The target is a DUF503 domain-containing protein from Actinomycetota. Its binding site is mainly a face of beta strands, where small and hydrophobic side chains lie among polar ones, bordered by helices and loops. The design is a 73-residue minibinder that meets this face with its own strands.

Target sequence: MKSLATKRAQEGTMFVGVARYDLRLPDCASLKDKRSVVRTLQSALQQKFRCAVAEVEHQDLRQRATVGVSVIADTVFHAKRMLSEVERRVEIHPGVELLHASVNVLSPEDA

Starting binder sequence: GKDEKETSVKAFKFEGIPFAILKIKTGNKEFLAVALPGSNGKLSYALLSKKDAKDFKLKEKEKKAAEEALKKL

Here is the predicted structure of the unmutated complex.
């Protein structure tokens, strides 16, 4: 029901996009090298997009990283478009190889 | 004025990734934030609206609630 927003129009119209990116970092020889590459990627994403970004797995591996990204948008289409653009930015980032990407869009009520 | 805030936090996993959604109601405004646990032990989060979010920041209490919810996953 989409009545004239008397209760909370924003509650049913806000969407959260989530993504998992599994990365290989073939040129990193140390954890310091890896942290530099991943930190630069995270900064690039946050500067270009309104997103939350974190390395969530494999922090102790030199040549692997799992990066989680989340975005908020007012429509499913905008959330999907933002995630698509994030994925493209990950794909072209120097020093990383995107092994796998998973994405979804959900509403806060479904979470 | 607005001493009464309503903050709800839900945490869940997507593809093994824990994240939290925070709904923050202040007066007749509602803000949405999403959060992930950062690699440095700090929360990484984003807010919904750039237009309305210029004055909005998560407080330490809200960050701590999100961190606790994420740990329980």
């Amino acid at each position: 029901m989409k009545s004239l927003a008397t209760k909370r129009a924003q509650e049913g119209t806000m969407f959260v996009g989530v993504a998992r990116y599994d990365l290989r970092l073939p040129d990193c020889a140390s954890l310091k090298d890896k942290r530099s590459v991943v930190r630069t990627l995270q900064s690039a994403l946050q500067q270009k997009f309104r997103c939350a970004v974190a390395e969530v797995e494999h922090q102790d591996l030199r040549q692997r990283a799992t990066v989680g990204v989340s975005v908020i948008a007012d429509t499913v289409f905008h959330a999907k478009r933002m995630l698509s653009e994030v994925e493209r930015r990950v794909e072209i980032h120097p020093g990383v190889e995107l092994l796998h990407a998973s994405v979804n869009v959900l509403s806060p009520e479904d979470a | 004025g607005k001493d009464e805030k309503e903050t709800s936090v839900k945490a869940f996993k997507f593809e093994g990734i824990p994240f939290a959604i925070l709904k923050i109601k202040t007066g007749n405004k509602e803000f949405l934030a999403v959060a992930l646990p950062g690699s440095n032990g700090k929360l990484s989060y984003a807010l919904l609206s750039k237009k309305d979010a210029k004055d909005f920041k998560l407080k330490e209490k809200e960050k701590k609630a999100a961190e606790e919810a994420l740990k329980k996953l």

All structures and effects on binding described here come from computation rather than measurement. Each mutant is built on and compared with the best design so far, called the current lead.

## Glutamine at 28

What happens on changing the binder's asparagine 28 to glutamine? Asn28 sits in a loop and has no steady contact with the target. The mutation is predicted to be tolerated, and the starting design remains the current lead. Gln28 finds no lasting partner either, so the slightly longer amide probably just faces solvent.

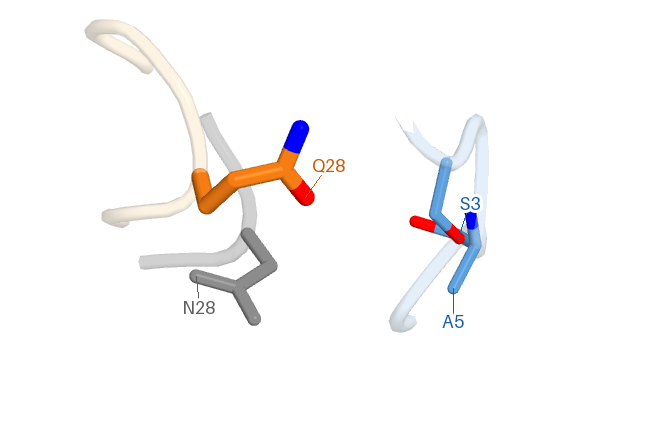
Asparagine 28 to glutamine near target Ser3 and Ala5, with the old binder overlaid on the new pose, the old side chain gray, the new one orange and target residues blue. Each close-up shows one of several predicted models, with close polar atoms joined by dashes; the description keeps to bonds found in a majority of the models.

## Positions 28 and 59

What about asparagine 28 to lysine together with lysine 59 to serine? Neither binder loop residue touches the target consistently. The pair is predicted to be neutral and is not kept. Both replacements stay clear of the interface, which may explain the indifference, although binder Leu36 loses contact with target Gly68.

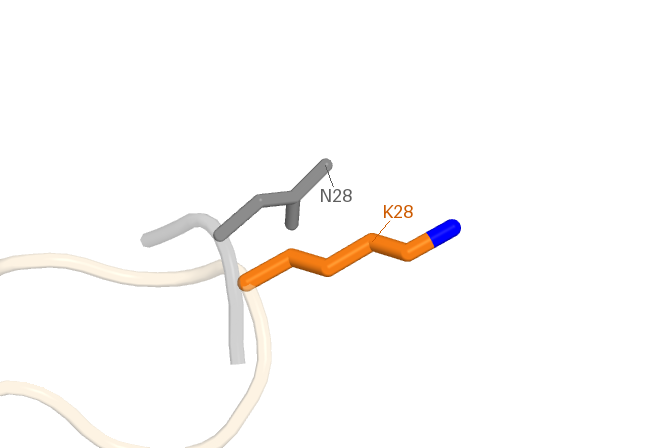
Asparagine 28 to lysine, with no target residue close enough to draw.

## Glutamate at 28

How does the binder respond to asparagine 28 to glutamate, which puts a negative charge on this noncontacting loop? This mutant is predicted to be tolerated, leaving the current lead in place. Glu28 makes no steady contact. With amide, basic and acidic side chains all accepted, the position seems to have little say in binding.

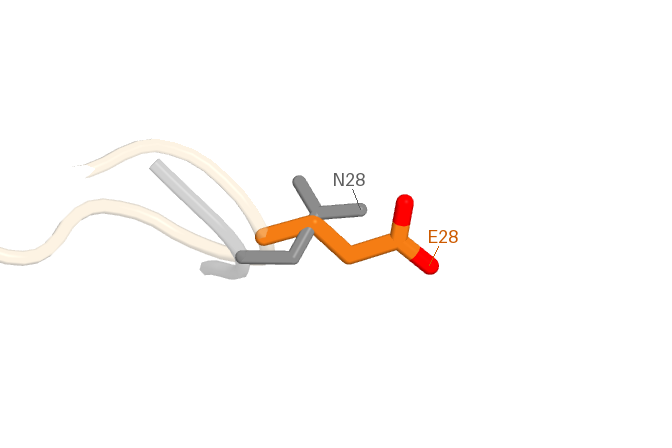
Asparagine 28 to glutamate, with no target residue in drawing range.

## Proline at 54

What comes of lysine 54 to proline, in a binder loop with no regular target contact? The mutation is predicted to be advantageous, and the mutant becomes the current lead. Pro54 is also away from the target, so contacts do not explain the gain. Proline restricts the backbone and might steady the binder's fold.

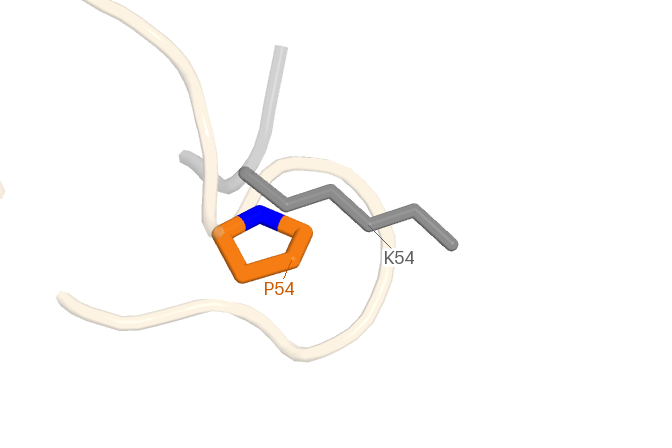
Lysine 54 to proline, with no target residue near enough to show.

## Leucine at 14

What is the effect of phenylalanine 14 to leucine? On the binder's first strand, Phe14 rests against target Val18, Ser102, Val103 and Asn104. The swap is predicted to be tolerated but is not adopted. Leu14 retains only Asn104, and binder Leu32 loses target Pro108. The ring's broad coverage is apparently dispensable, at least with another hydrophobic residue in its place.

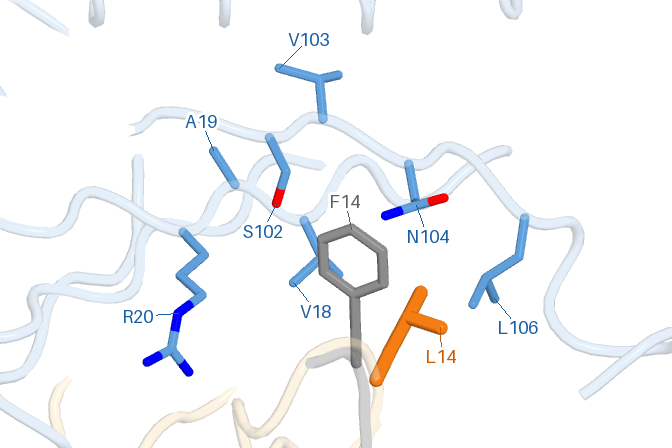
Phenylalanine 14 to leucine beside target Val18, Ser102, Val103 and Asn104.

## Positions 17 and 40

How does isoleucine 17 to lysine fare alongside asparagine 40 to alanine? Ile17, on the binder's second strand, packs against target Val18, Arg20, Val56 and Gly68, while the loop residue Asn40 only grazes target Arg39. The combination is predicted to be severely damaging and is discarded. No reliable bound pose emerges. A positive charge on a largely hydrophobic patch next to Arg20 is a plausible cause, though this mutant cannot separate the two mutations.

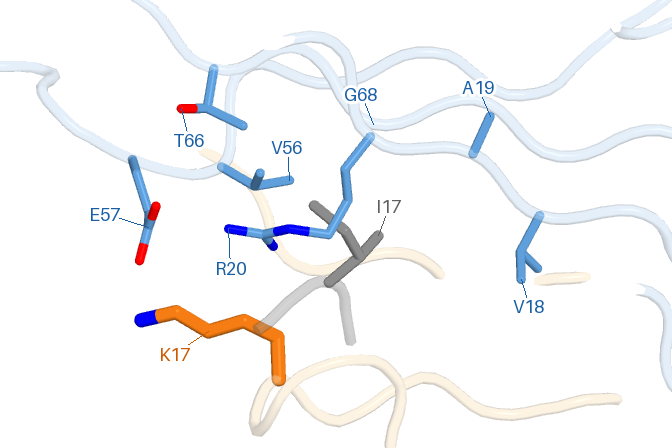
Isoleucine 17 to lysine among target Val18, Arg20, Val56 and Gly68.

## Positions 38 and 45

What follows from glycine 38 to proline plus tyrosine 45 to phenylalanine? The binder's loop residue Gly38 brushes target Ala54, and Tyr45, on its fourth strand, lightly touches target Cys51 and Ala52. Together they are predicted to be advantageous, and both join Pro54 in the current lead.

Pro38 has no steady contact, and Phe45 remains marginal. Their neighbors gain, however: binder Ser39 meets target Ala54, Asn40 hydrogen-bonds to target Arg39, and Ala46 reaches target Ile72, while Ile17 loses target Gly68. A stiffer loop may position these neighbors better, but neither mutation can be credited alone.

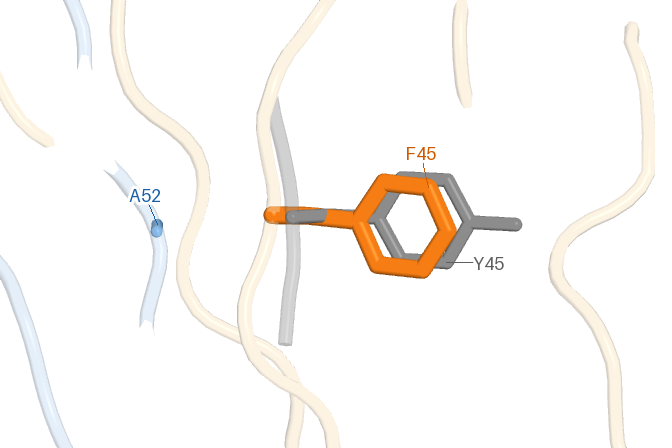
Tyrosine 45 to phenylalanine next to target Ala52.

## Tyrosine at 36

What does leucine 36 to tyrosine do? From the binder's third strand, Leu36 lies across target Ala52, Val53, Ala54, Gly68 and Val69. The mutation is predicted to be highly damaging, so leucine stays. Tyr36 forms hydrogen bonds to target Ser70 and the Val69 backbone but no longer packs against Val53. Binder Val34 also loses target Val16, among other rearrangements. The small alanines and glycine seem to form a hollow suited to leucine, and new hydrogen bonds do not appear to compensate for a poorer fit.

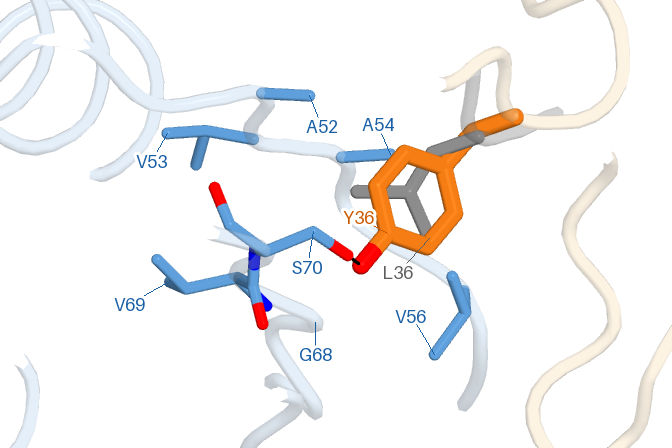
Leucine 36 to tyrosine over target Ala52, Ala54, Gly68, Val69 and Ser70.

## Positions 17 and 37

What results from pairing isoleucine 17 to phenylalanine with proline 37 to alanine? In the current lead, Ile17 contacts target Arg20 and Val56, and the binder's loop residue Pro37 also leans on Val56. Prediction marks this mutant as strongly damaging, and it is dropped.

Phe17 adds contacts with target Ala19 and Gly68, while Ala37 hardly reaches Val56. The whole pose shifts, with binder Phe12 losing target Val18 and Leu106, and Glu15 no longer packing against Arg20. The ring may be too bulky for this spot, although the loss of proline could contribute.

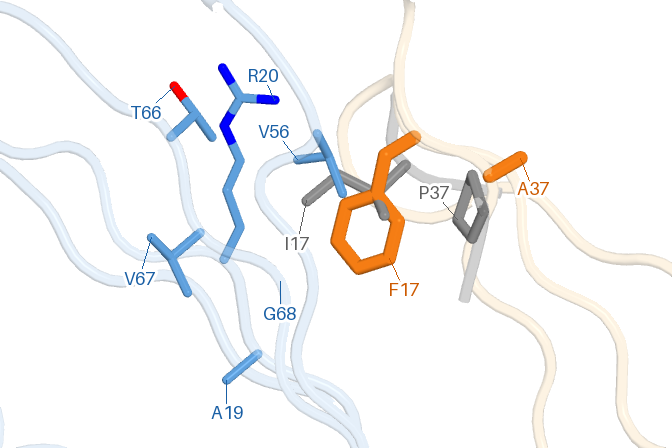
Isoleucine 17 to phenylalanine and proline 37 to alanine, near target Ala19, Arg20, Val56 and Gly68.

## Aspartate at 17

And isoleucine 17 to aspartate on its own, at the binder's contact with target Arg20 and Val56? The predicted effect is severely damaging, and the current lead stands. The complex no longer has a dependable pose. Aspartate could in principle pair with arginine, but it gives up hydrophobic packing and is costly to bury. Taken together, the mutants at 17 suggest a need for a compact, nonpolar side chain.

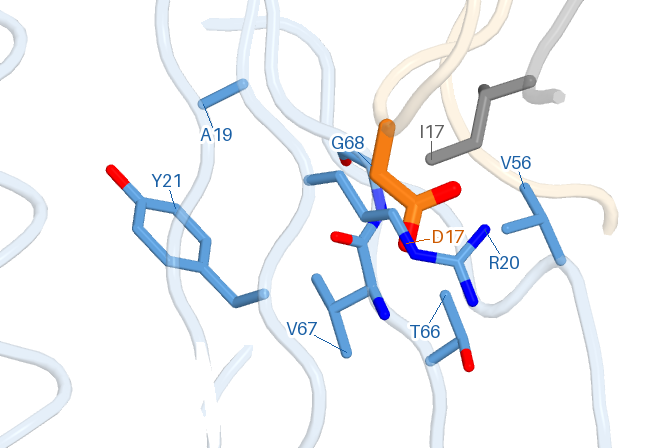
Isoleucine 17 to aspartate, overlaid on the earlier design's pose, with target Arg20, Val56 and Gly68.

## Tyrosine at 40

How does asparagine 40 to tyrosine turn out? This binder loop residue now rests against target Arg39 and hydrogen-bonds to it. The change is predicted to be tolerated and is not carried forward. Tyr40 packs against target Arg35, Arg39 and Glu55, with its hydrogen bond going to Glu55 instead. One polar contact seems to substitute for another, and the extra surface brings no evident benefit.

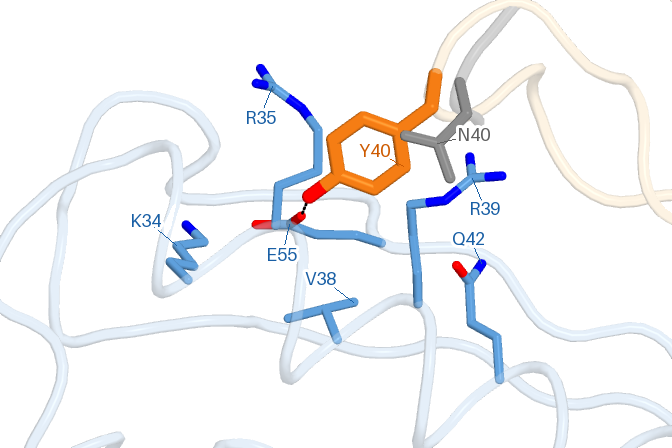
Asparagine 40 to tyrosine beside target Arg35, Arg39 and Glu55.

## Positions 34 and 46

What happens when valine 34 to isoleucine accompanies alanine 46 to arginine? Both sit on binder strands, Val34 against target Val16, Ser70 and Ile72, and Ala46 against target Cys51, Ala52 and Ile72. The double mutant is predicted to be very damaging and is set aside.

Both positions lose Ile72, and Arg46 comes close to the like charge of target Arg50. Binder Leu36, Ser39 and Asn40 lose contacts too. Repulsion and crowding around the arginine are likely causes, but an effect of the larger Ile34 cannot be excluded.

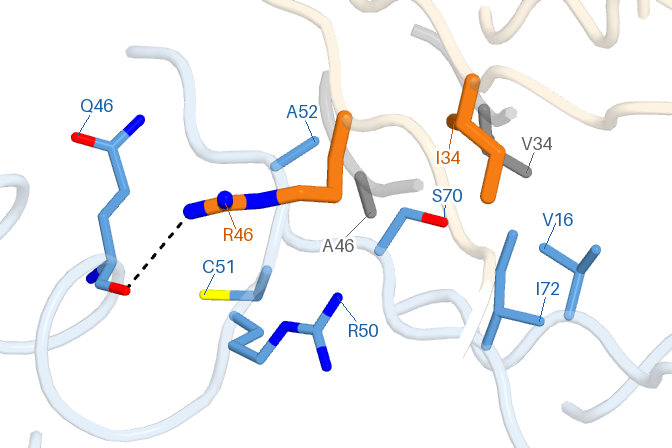
Alanine 46 to arginine and valine 34 to isoleucine, with target Val16, Arg50, Cys51, Ser70 and Ile72.

## Histidine at 19

What is the consequence of phenylalanine 19 to histidine? Phe19, on the binder's second strand, touches target Val18 and Ser70. Histidine is predicted to be tolerated, though the current lead keeps phenylalanine. His19 holds on to Val18 and hydrogen-bonds to Ser70. A patch offering both a hydrophobic side chain and a hydroxyl can plausibly accommodate either ring.

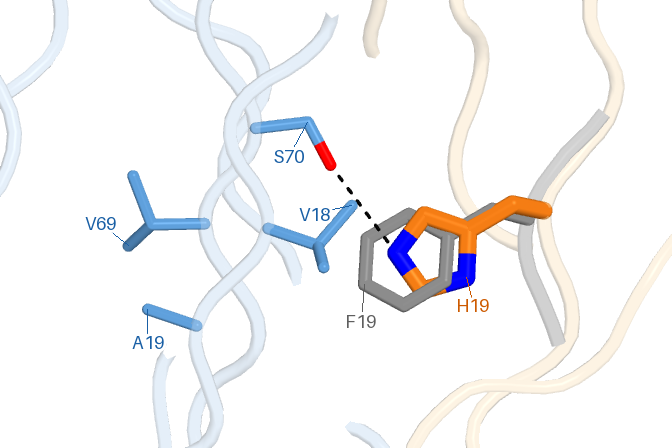
Phenylalanine 19 to histidine near target Val18 and Ser70.

## Glutamine at 48

How does leucine 48 to glutamine play out? Leu48 sits in a binder loop, against target Met14 and Ile72. The mutation is predicted to be advantageous and is carried into the current lead.

Gln48 keeps Met14 but lets go of Ile72. Further away, binder Glu15 gains a hydrogen bond to target Ser102, and Ile17 regains target Val18 and Gly68, while Phe12 and Phe14 shed some packing. A polar residue at this edge may let the binder settle better elsewhere, though the local contacts alone do not account for the gain.

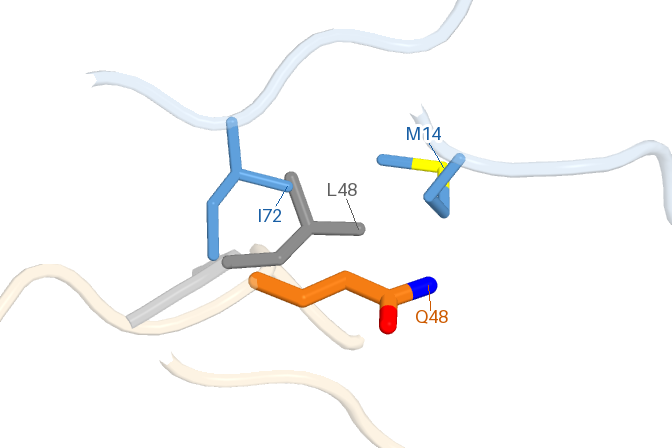
Leucine 48 to glutamine beside target Met14 and Ile72.

## Leucine at 14, revisited

What does phenylalanine 14 to leucine do in this newer background? Binder Phe14 still covers target Val18, Ser102, Val103 and Asn104. Once more the mutation is predicted to be tolerated, and it is not kept. Leu14 again touches only Asn104, and this time binder Ile17 loses target Val56. The repeat supports the inference that an aromatic ring is optional here.

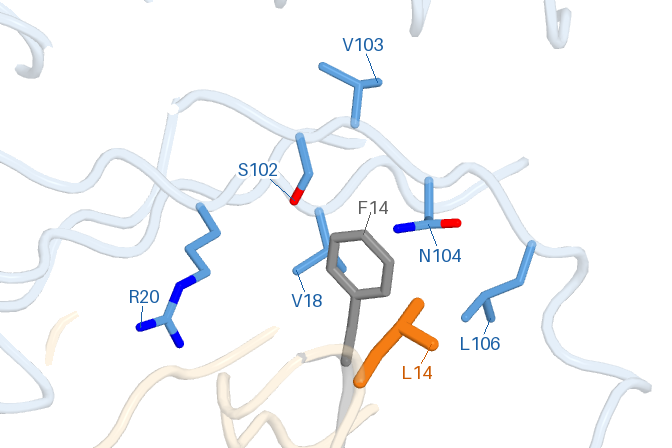
Phenylalanine 14 to leucine, with target Val18, Ser102, Asn104 and Leu106.

## Glycine at 37

What about proline 37 to glycine, where the binder's loop rests on target Val56? The predicted effect is neutral, so the current lead is unchanged. Gly37 merely skims target Ala54, and nearby contacts reshuffle, with binder Leu36 trading target Ala54 for Ser70. Proline thus seems dispensable, which points toward Phe17 as the trouble in the earlier pair without proving it.

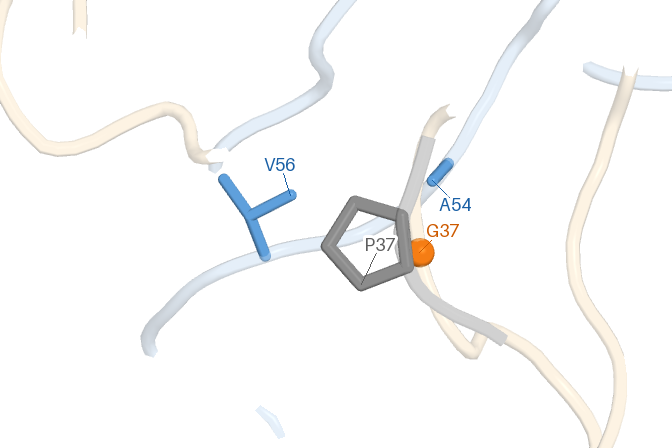
Proline 37 to glycine near target Ala54 and Val56.

## Lysine at 36

What comes of leucine 36 to lysine, at the binder's contact with target Ala52, Val53, Ala54, Gly68 and Val69? This mutant is predicted to be heavily damaging and is rejected. Lys36 keeps only Ala54. Binder Ile17 loses target Val18 and Gly68, and the hydrogen bond from Glu15 to target Ser102 disappears. The nonpolar hollow offers no partner for a charge, and like tyrosine, lysine probably cannot reproduce leucine's fit.

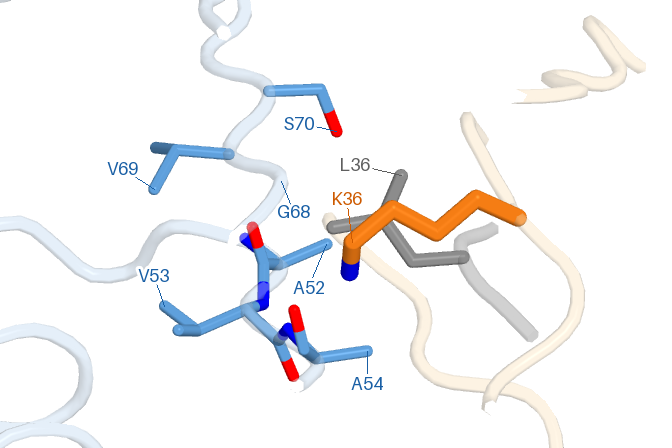
Leucine 36 to lysine over target Ala52, Val53, Ala54, Gly68 and Val69.

## The resulting design

The best design overall carries lysine 54 to proline, glycine 38 to proline, tyrosine 45 to phenylalanine and leucine 48 to glutamine. It is predicted to be strongly advantageous relative to the start, and its interface is modelled with confidence.

Final binder sequence: GKDEKETSVKAFKFEGIPFAILKIKTGNKEFLAVALPPSNGKLSFALQSKKDAPDFKLKEKEKKAAEEALKKL

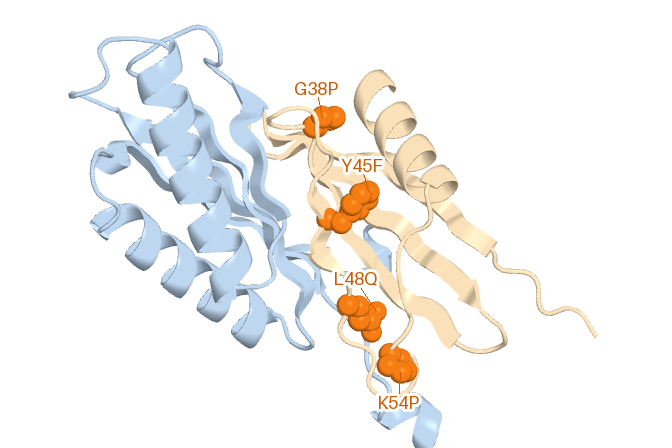
The whole final complex, with the target pale blue, the binder pale orange and side chains that differ from the start as orange spheres.

## What the target asks of a binder

The predictions favor medium-sized aliphatic side chains at the center: binder Ile17 against target Val18, Arg20, Val56 and Gly68, and binder Leu36 over target Ala52, Val53, Ala54, Gly68 and Val69. Every mutant placing a charge or an aromatic ring at either position fares far worse. Binder Val34, against target Val16, Ser70 and Ile72, and Ala46, against target Cys51, appear best kept small, with positive charge held away from target Arg50, though they are only tested together.

Around this core, binder Glu15 and Ser44 supply modelled hydrogen bonds, including to target Arg20 and Val53, but are never varied. There is latitude at binder positions 14, 19, 28, 37 and 40. The predicted gains come from the periphery: proline at 54, proline at 38 paired with phenylalanine at 45, and glutamine at 48. The predictions therefore favor preserving the snug hydrophobic center and refining the loops around it, over adding bulk or hydrogen bonds within it.